# Fitting a nanobody to a DUF2203 family protein

How do you cover a greasy patch of protein without stranding the charges around it? That is the problem posed by this bacterial DUF2203 family protein, where leucine, isoleucine and phenylalanine lie among arginines and acidic residues. All structures and outcomes here are computed rather than measured, and real binding may differ.

The target: MSNVFHINSRRTFSEDDARSLLPVVRRITDQAVRSSSEIQEQLRWVPKEEALYHRLTKQLESIIRTWASKISRLGCGPRGIWLVDFDAGNGWFSWRYGDDDLNFFTSNQISRGVASSAFEELLS

The starting nanobody: QVQLVESGGGLVQAEGSLRLSCLVSGDYGGLFIMGWYRQAPGKQREFVARILLDVATTYADSVRGRFTISKDNSKKTLYLQMGSLQPEDTAVYYCRLIYRGSYWGQGTQVTVSS

Folding the sequences together gives this model.
């Protein structure tokens, strides 16, 4: 029996698979948006020198990290704040909070930045 | 498509101040993560400051209390106000914007003499 170290399996989506999963992605994202909005409002009024400001900033980062982790466990790519990609092999389906539907992009449209390294820095 | 152009670098004496600007051309939104990084000769590029959701700012320990990150969405510009500058702050400073991928400016040189 091989000792397989199971890191998140990459997942490729058909359009139907992505659409079937989208309600779950929306729900996870909606919860994160609501939680972060409360903290954003508090941060507007807390002096930047106070310990509370630092704690709230860390909480906001934690909400985003938790969101990204949940999205990744579904096999999706968290590519930016509230931005989710569904890898389709020859391109990807994209959704961001506020979008009504998925948008499809082929691999040769607009450079696919290595979003994971930049977003990973935020997540680490 | 997004392009970033830094400006405001230069030569300054220790304890002096500078303000860096990063103009964003192209698509711009409030959900972009933006920040400043720096790279001294022979060293790895390092994090300086980040602003998240227009409101939450984070700083490297080495600059906390001396540097202030801010942005003006109407001007599509990210700022870094640098005070109490020391020779160790000498580096090329890079603006970074994260949206799907990472965008970097060309950098602006800051040189702090004793």
């Amino acid at each position: 029996m091989s000792n397989v170290f199971h890191i998140n399996s990459r997942r490729t989506f058909s359009e139907d698979d992505a659409r079937s999963l989208l309600p779950v992605v929306r729900r996870i994202t909606d919860q994160a948006v609501r939680s972060s909005s409360e903290i954003q409002e508090q941060l507007r009024w807390v002096p930047k020198e106070e310990a509370l400001y630092h704690r709230l900033t860390k909480q906001l980062e934690s909400i985003i990290r938790t969101w990204a982790s949940k999205i990744s466990r579904l096999g999706c790519g968290p590519r930016g704040i509230w931005l989710v990609d569904f890898d389709a092999g020859n391109g990807w389906f994209s959704w961001r909070y506020g979008d009504d539907d998925l948008n499809f992009f082929t691999s040769n449209q607009i450079s696919r930045g290595v979003a994971s390294s930049a977003f990973e820095e935020l997540l680490s | 498509q997004v392009q970033l152009v830094e400006s405001g670098g230069g030569l300054v004496q220790a304890e002096g101040s500078l303000r860096l600007s990063c103009l964003v051309s192209g698509d711009y939104g409030g959900l972009f993560i933006m920040g400043w990084y720096r790279q001294a000769p022979g060293k790895q590029r390092e994090f300086v400051a980040r602003i998240l959701l227009d409101v939450a700012t984070t700083y490297a320990d080495s600059v906390r209390g001396r540097f202030t990150i801010s942005k003006d969405n109407s001007k599509k510009t990210l700022y870094l106000q640098m005070g109490s500058l020391q020779p160790e702050d000498t580096a090329v400073y890079y603006c970074r914007l994260i949206y799907r991928g990472s965008y970097w400016g060309q950098g602006t040189q800051v040189t702090v003499s004793s």

Numbering is sequential along each chain, with no antibody scheme. Every replacement is made in the binder, on the best design so far, called the incumbent.

## CDR3 at the strands, CDR2 at the helices

The binder's Tyr99 rests against target Leu83. Before p.Tyr99His goes on an order sheet, tell me: does it hurt binding?

Prediction: No, it is essentially neutral, and the starting design stays. His99 hydrogen-bonds to target Arg96 and no longer leans on Leu83, so a polar contact may be compensating for a nonpolar one.

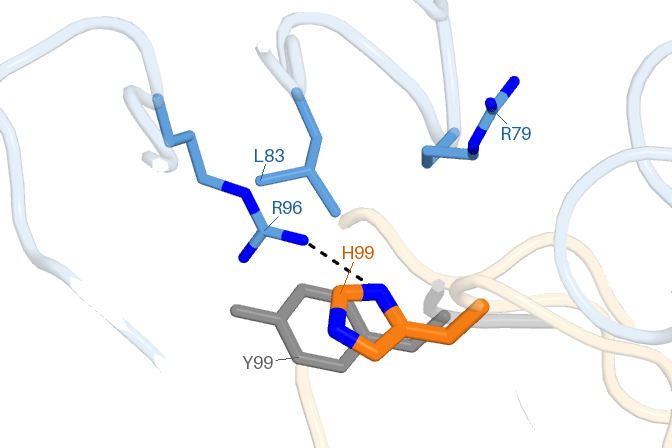
Replacement p.Tyr99His, with the old side chain gray, the new one orange, and target Arg79, Leu83 and Arg96 blue. Throughout, dashed lines are the polar contacts of just the one model drawn; the text follows the consensus of the predictions, so the two can differ.

In CDR2, Leu52 touches target Leu60 and Ile64, while Val55 meets target Gln40, Leu43 and Arg44. Is the variant with p.Leu52Val and p.Val55Leu a weaker or stronger partner?

Prediction: Stronger, it appears, and both replacements are carried forward. Val52 keeps Leu60, Leu55 keeps Leu43 and Arg44, and binder Asp54 gains a backbone hydrogen bond to Gln40, although binder Thr57 loses its bonds to target Tyr53. The loop may sit more comfortably, but this pair alone cannot tell us which replacement helps.

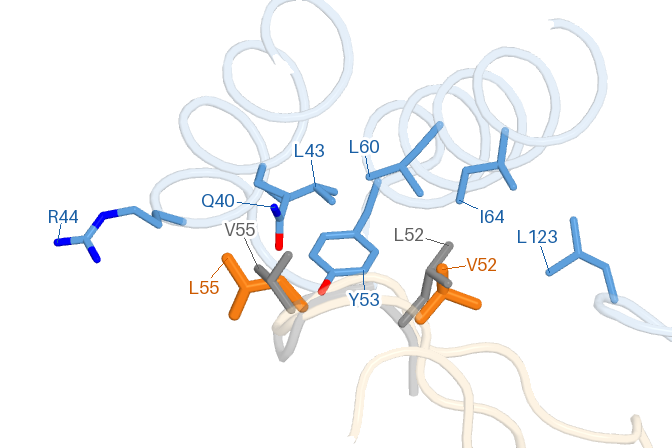
Replacements p.Leu52Val and p.Val55Leu near target Gln40, Leu43, Arg44, Leu60 and Ile64.

The incumbent's Ile98 lies against target Leu122. After p.Ile98Phe, how well does this nanobody bind?

Prediction: Probably better than before, making this the incumbent. Phe98 retains Leu122 and also reaches target Arg79, Gly80 and Phe119. Its broad ring plausibly fills a space between strand and helix that isoleucine cannot span.

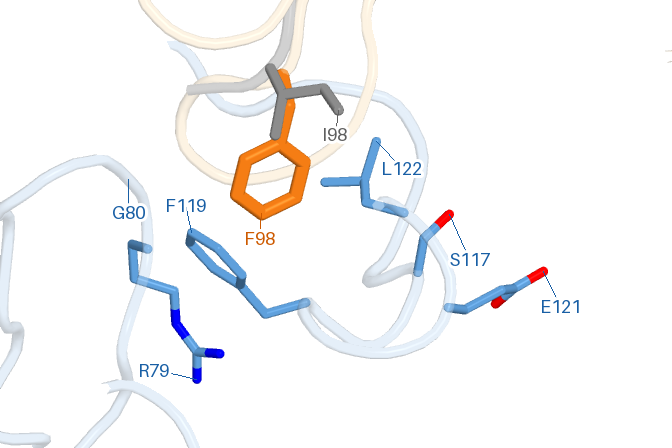
Replacement p.Ile98Phe among target Arg79, Gly80, Phe119 and Leu122.

Binder Val52 now only grazes target Leu60, Glu61, Ile64, Ile81 and Leu123. Is binding worse or better with p.Val52Leu?

Prediction: Worse, so valine stays. Leucine presses against Glu61 and Leu123, but binder Arg50 loses its hydrogen bond to the Leu123 backbone, and binder Ala56 leaves Leu60. Extra bulk here seems to displace the neighbours, which suggests that valine contributes to the earlier pair's gain.

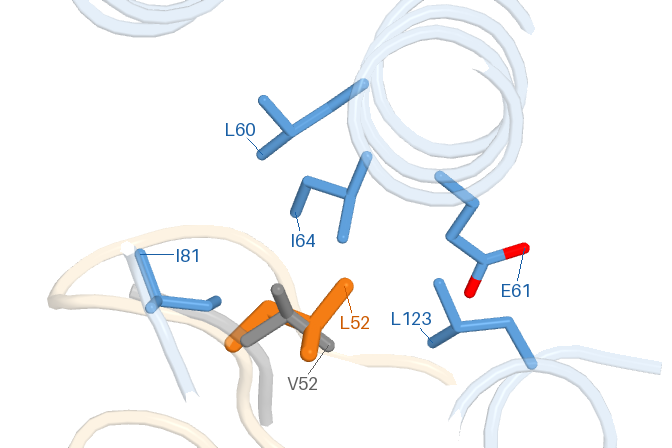
Replacement p.Val52Leu beside target Leu60, Glu61, Ile64 and Leu123.

Binder Leu53 nestles among target Gln40, Leu60 and Ile81. Binder Arg100 forms a salt bridge with target Asp85 and lies along target Arg79, Leu83, Trp92 and Arg112. Would you estimate that p.Leu53Pro with p.Arg100Met improves, impairs or maintains binding?

Prediction: It likely impairs binding severely, and the incumbent stands. No reliable bound arrangement emerges. Proline may distort CDR2, and methionine cannot form the salt bridge, but their effects cannot be separated.

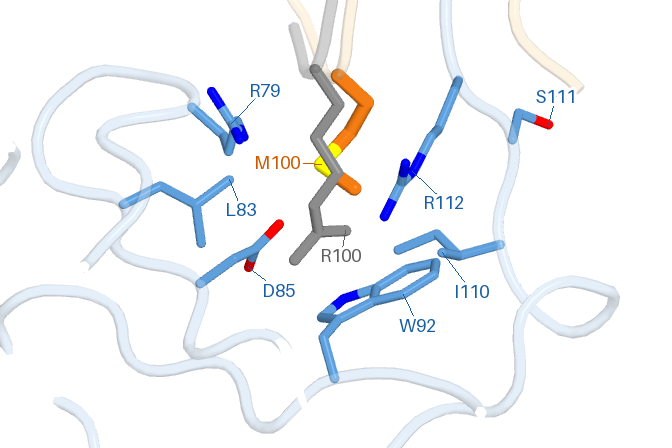
Replacement p.Arg100Met, overlaid on the earlier pose, with target Arg79, Leu83, Asp85 and Trp92.

Binder Thr58 hydrogen-bonds to target Glu61, and binder Tyr99 still touches target Leu83. Before you order p.Thr58Val with p.Tyr99Leu, do they hurt binding?

Prediction: Yes, binding suffers greatly, and neither is kept. The nanobody's placement becomes uncertain. Valine has threonine's shape without its hydroxyl, and leucine lacks tyrosine's ring; either loss could matter.

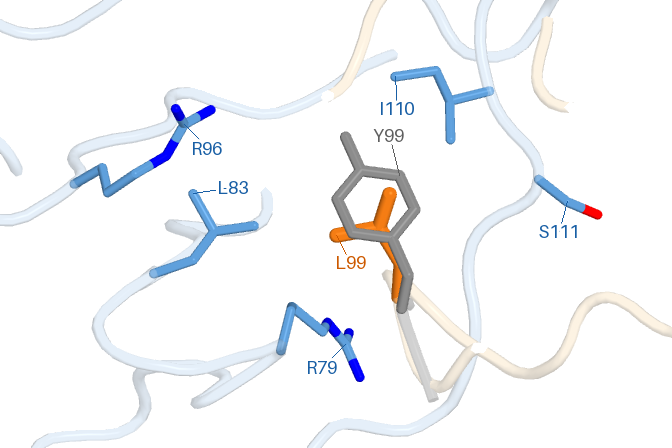
Replacement p.Tyr99Leu near target Arg79, Leu83 and Arg96.

Binder Arg50 pairs with target Glu61 and hydrogen-bonds to the target backbone at Leu122 and Leu123. Binder Leu53 sits against target Gln40, Leu60 and Ile81. Do p.Arg50Val and p.Leu53Trp together make a weaker or stronger partner?

Prediction: Much weaker, it appears, so the incumbent remains. There is no trustworthy complex to inspect. Valine cannot reproduce arginine's polar links between two helices, and tryptophan may be too large for leucine's niche.

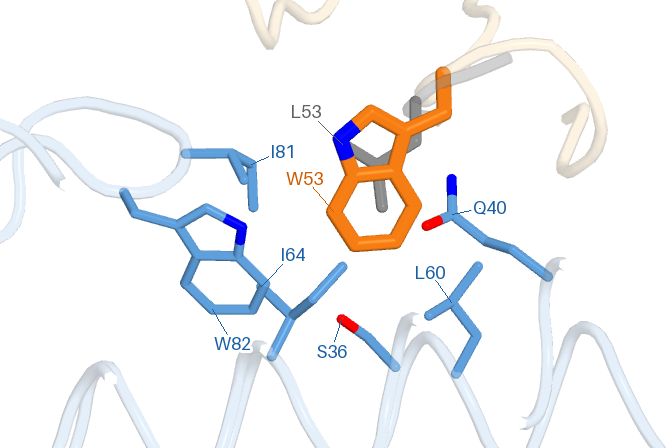
Replacement p.Leu53Trp among target Gln40, Leu60, Ile81 and Trp82.

## CDR3 between the strands and the C-terminal helix

Recall that binder Phe98 contacts target Arg79, Gly80, Phe119 and Leu122. After p.Phe98Ser, how well does the nanobody bind?

Prediction: Probably less well than before, and phenylalanine stays. Ser98 touches Leu122 and hydrogen-bonds to its backbone but reaches none of the others, and binder Ile33 also loses Phe119. The new bond apparently cannot repay the lost nonpolar burial.

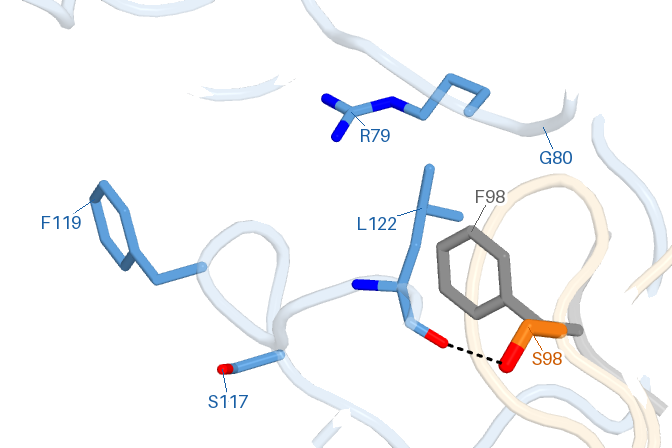
Replacement p.Phe98Ser with target Arg79, Gly80, Phe119 and Leu122.

Now take both binder rings, Phe98 in that same niche and Tyr99 on target Leu83. Is binding worse or better with p.Phe98Leu and p.Tyr99Thr?

Prediction: Far worse, and the pair is dropped. The binder finds no dependable position. Leucine preserves greasiness, so ring shape or reach may matter at one or both sites.

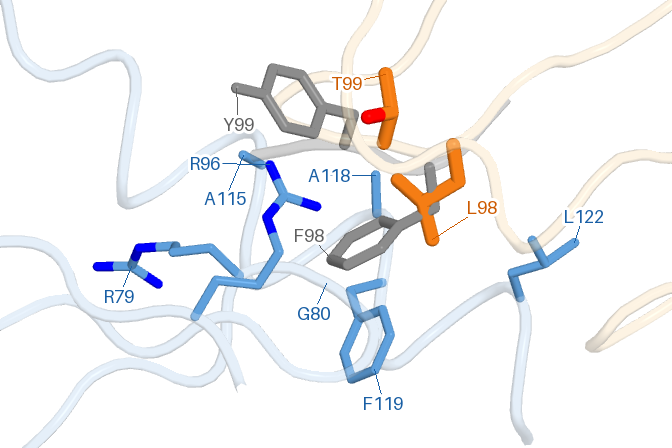
Replacements p.Phe98Leu and p.Tyr99Thr near target Arg79, Arg96, Phe119 and Leu122.

Binder Leu55 leans on target Leu43 and Arg44, while binder Phe98 bridges strand and helix. What is your estimate for p.Leu55Val with p.Phe98Asp: is binding improved, impaired or maintained?

Prediction: Likely impaired by a wide margin, leaving the incumbent in place. The nanobody shifts, and its Arg50 loses hold of target Leu122 and Leu123. Val55 touches target Gln40 and Leu43, while Asp98 hydrogen-bonds to target Ser116 and meets Ala118 nearby. The cost of burying a carboxylate in the ring's place is a plausible cause, though it is not isolated here.

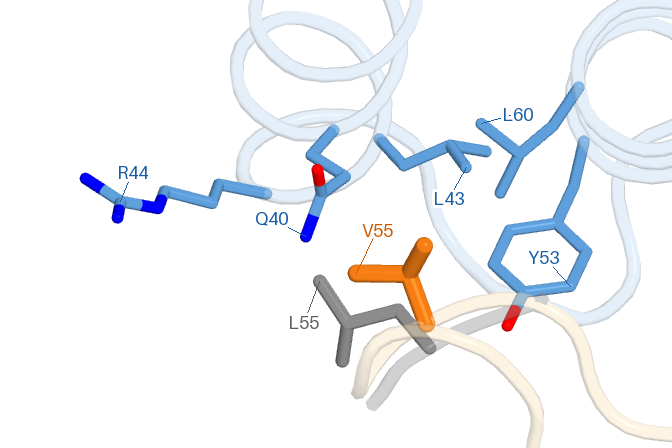
Replacement p.Leu55Val beside target Gln40, Leu43, Arg44 and Tyr53.

Start again from binder Leu55 on target Leu43 and Arg44, and binder Arg100, paired with target Asp85 and flanked by target Arg79 and Arg112. Before p.Leu55Val and p.Arg100Asp go on the order sheet, do they hurt binding?

Prediction: No, they actually help, and this variant becomes the incumbent. Val55 adds target Gln40 to leucine's contacts. Asp100 gives up the salt bridge but still touches Arg112 and keeps a backbone hydrogen bond to target Gly113. CDR1 trades some contacts for others, bringing its Leu31 onto target Ile81, Trp82 and Arg96. A short acidic residue may suit these arginine-rich surroundings, but neither replacement can claim the gain alone.

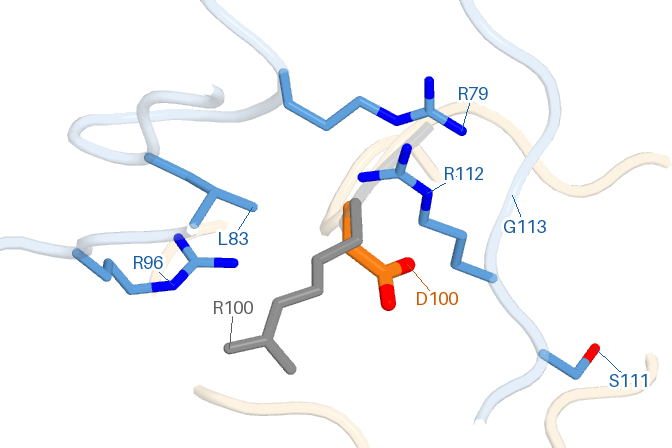
Replacement p.Arg100Asp, with the old binder overlaid on the new pose, near target Arg79, Arg112 and Gly113.

## CDR1 and the target's loops

Binder Leu31 now covers target Ile81, Trp82 and Arg96, and binder Ile33 meets target Ile81, Leu122 and Leu123. After p.Leu31Met and p.Ile33Thr, how well does the nanobody bind?

Prediction: Probably far less well, and neither is retained. Its position is too uncertain to assign contacts. Threonine would bring a hydroxyl into a greasy patch, and flexible methionine may fit less snugly than leucine.

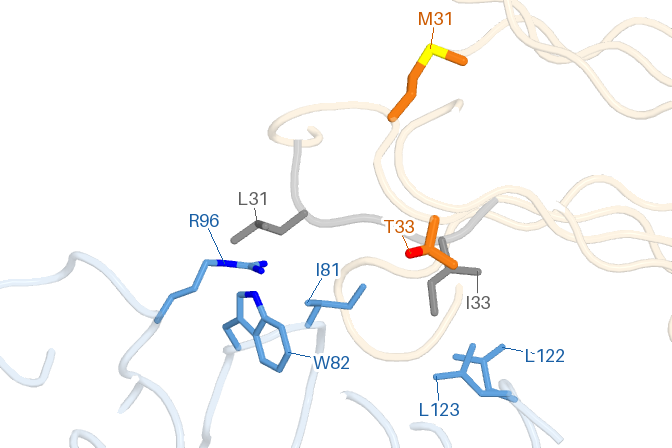
Replacements p.Leu31Met and p.Ile33Thr, overlaid on the earlier pose, with target Ile81, Trp82, Arg96, Leu122 and Leu123.

Keep binder Leu31 and its patch in mind, and add binder Asp100, which lies against target Arg112 and Gly113. Is binding worse or better with p.Leu31Met and p.Asp100Ile?

Prediction: Much worse, with no credible docking, so the incumbent holds. Methionine is common to this variant and the previous one but is never tested alone. Exchanging an acid for a branched hydrocarbon beside arginine could equally be responsible.

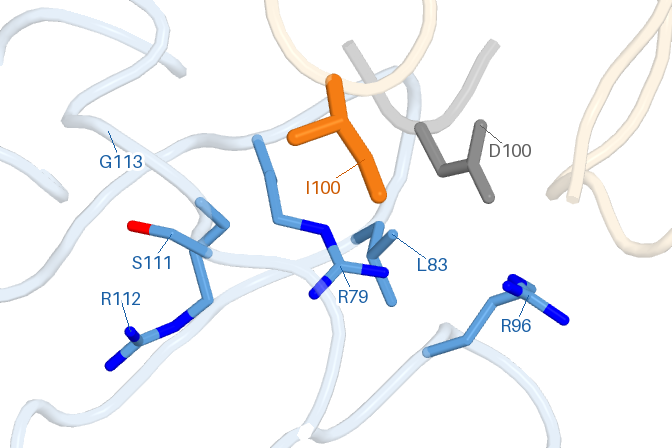
Replacement p.Asp100Ile near target Arg79, Arg96, Arg112 and Gly113.

Suppose only binder Asp100 changes, in its place beside target Arg112. Do you expect p.Asp100Trp to improve, impair or maintain binding?

Prediction: It likely impairs binding greatly, and aspartate stays. This replacement alone leaves the complex unresolved. Both arginine and aspartate are accommodated here, whereas variants with methionine, isoleucine or tryptophan fare badly, so polarity may matter more than the sign of the charge.

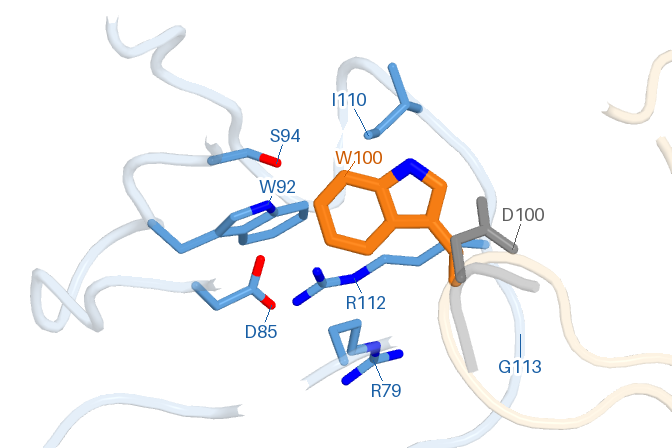
Replacement p.Asp100Trp, overlaid on the earlier pose, with target Arg79, Asp85, Trp92 and Arg112.

## The CDR2 and CDR3 flanks

In the incumbent, Val52 touches target Glu61, and Ser102 pairs backbone to backbone with target Val114. Is the variant with p.Val52Gln and p.Ser102Trp a weaker or stronger partner?

Prediction: Far weaker, it appears, and it is set aside. No convincing arrangement is available to explain why. Glutamine may crowd position 52 as leucine seems to, or tryptophan may obstruct the backbone pairing.

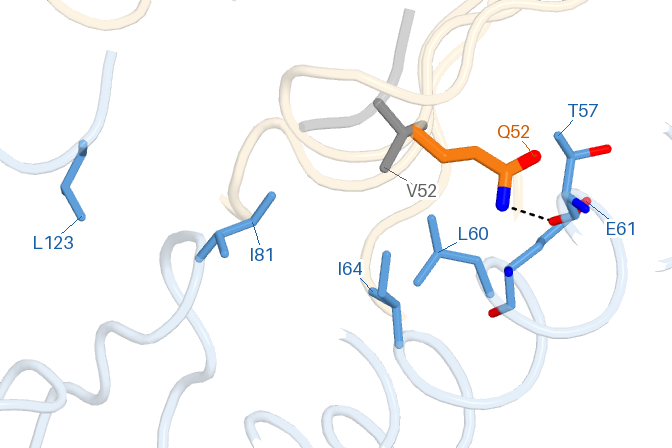
Replacement p.Val52Gln among target Leu60, Glu61, Ile64 and Leu123.

Binder Val55 contacts target Gln40, Leu43 and Arg44. Binder Tyr99 now lies against target Arg96 and makes a backbone hydrogen bond to it. Before ordering p.Val55Ser with p.Tyr99Trp, tell me: do they hurt binding?

Prediction: Yes, binding suffers badly, and the incumbent stays. Ser55 keeps a backbone hydrogen bond to target Tyr53 but none of valine's packing. Trp99 moves to target Arg79, and binder Leu31 loses target Trp82 and Arg96. Looser packing on either flank could account for the result.

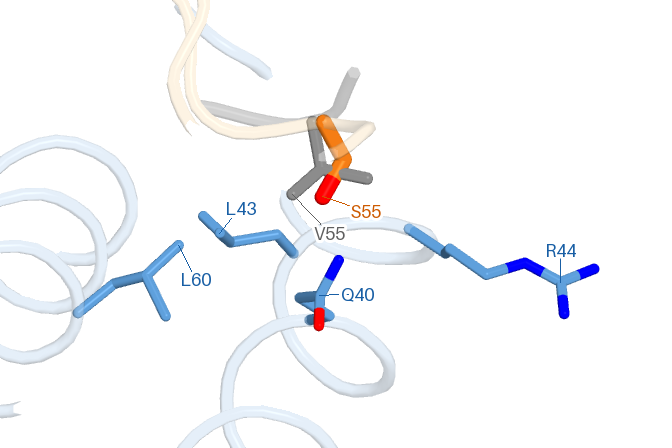
Replacement p.Val55Ser beside target Gln40, Leu43, Arg44 and Leu60.

## The whole interface

The best design overall carries p.Leu52Val, p.Ile98Phe and p.Arg100Asp, with position 55 back at its original valine. It is predicted to bind far better than the start, through a confidently modelled interface.

Its sequence: QVQLVESGGGLVQAEGSLRLSCLVSGDYGGLFIMGWYRQAPGKQREFVARIVLDVATTYADSVRGRFTISKDNSKKTLYLQMGSLQPEDTAVYYCRLFYDGSYWGQGTQVTVSS

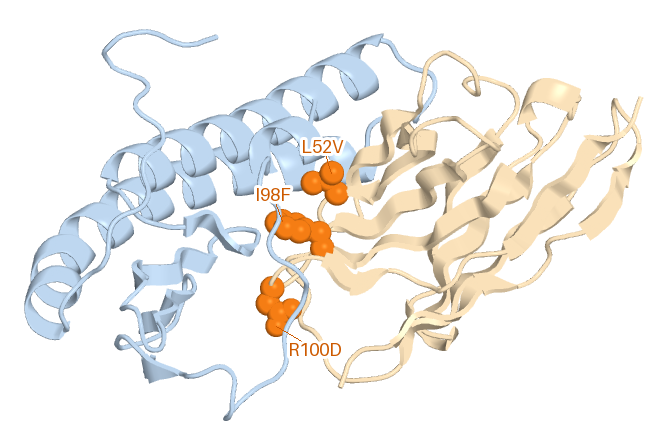
The final complex, with the target pale blue, the binder pale orange, and side chains that differ from the start as orange spheres.

So what does this target want? The predictions most clearly favor phenylalanine at binder position 98, spanning target Arg79, Gly80, Phe119 and Leu122, and a compact valine at binder position 52. At position 100 they favor a charged side chain, with aspartate, introduced alongside Val55, in the best design.

Other preferences rest largely on modelled contacts and paired replacements, so they are less certain. In the binder, these are branched nonpolar side chains at 31, 33, 53 and 55, tyrosine or histidine at 99, Arg50 and Thr58 facing target Glu61, and a CDR3 backbone free to pair with target Arg79, Gly113 and Val114. The predictions argue against extra bulk at 52, small polar or acidic residues at 98, and large hydrophobic ones at 100.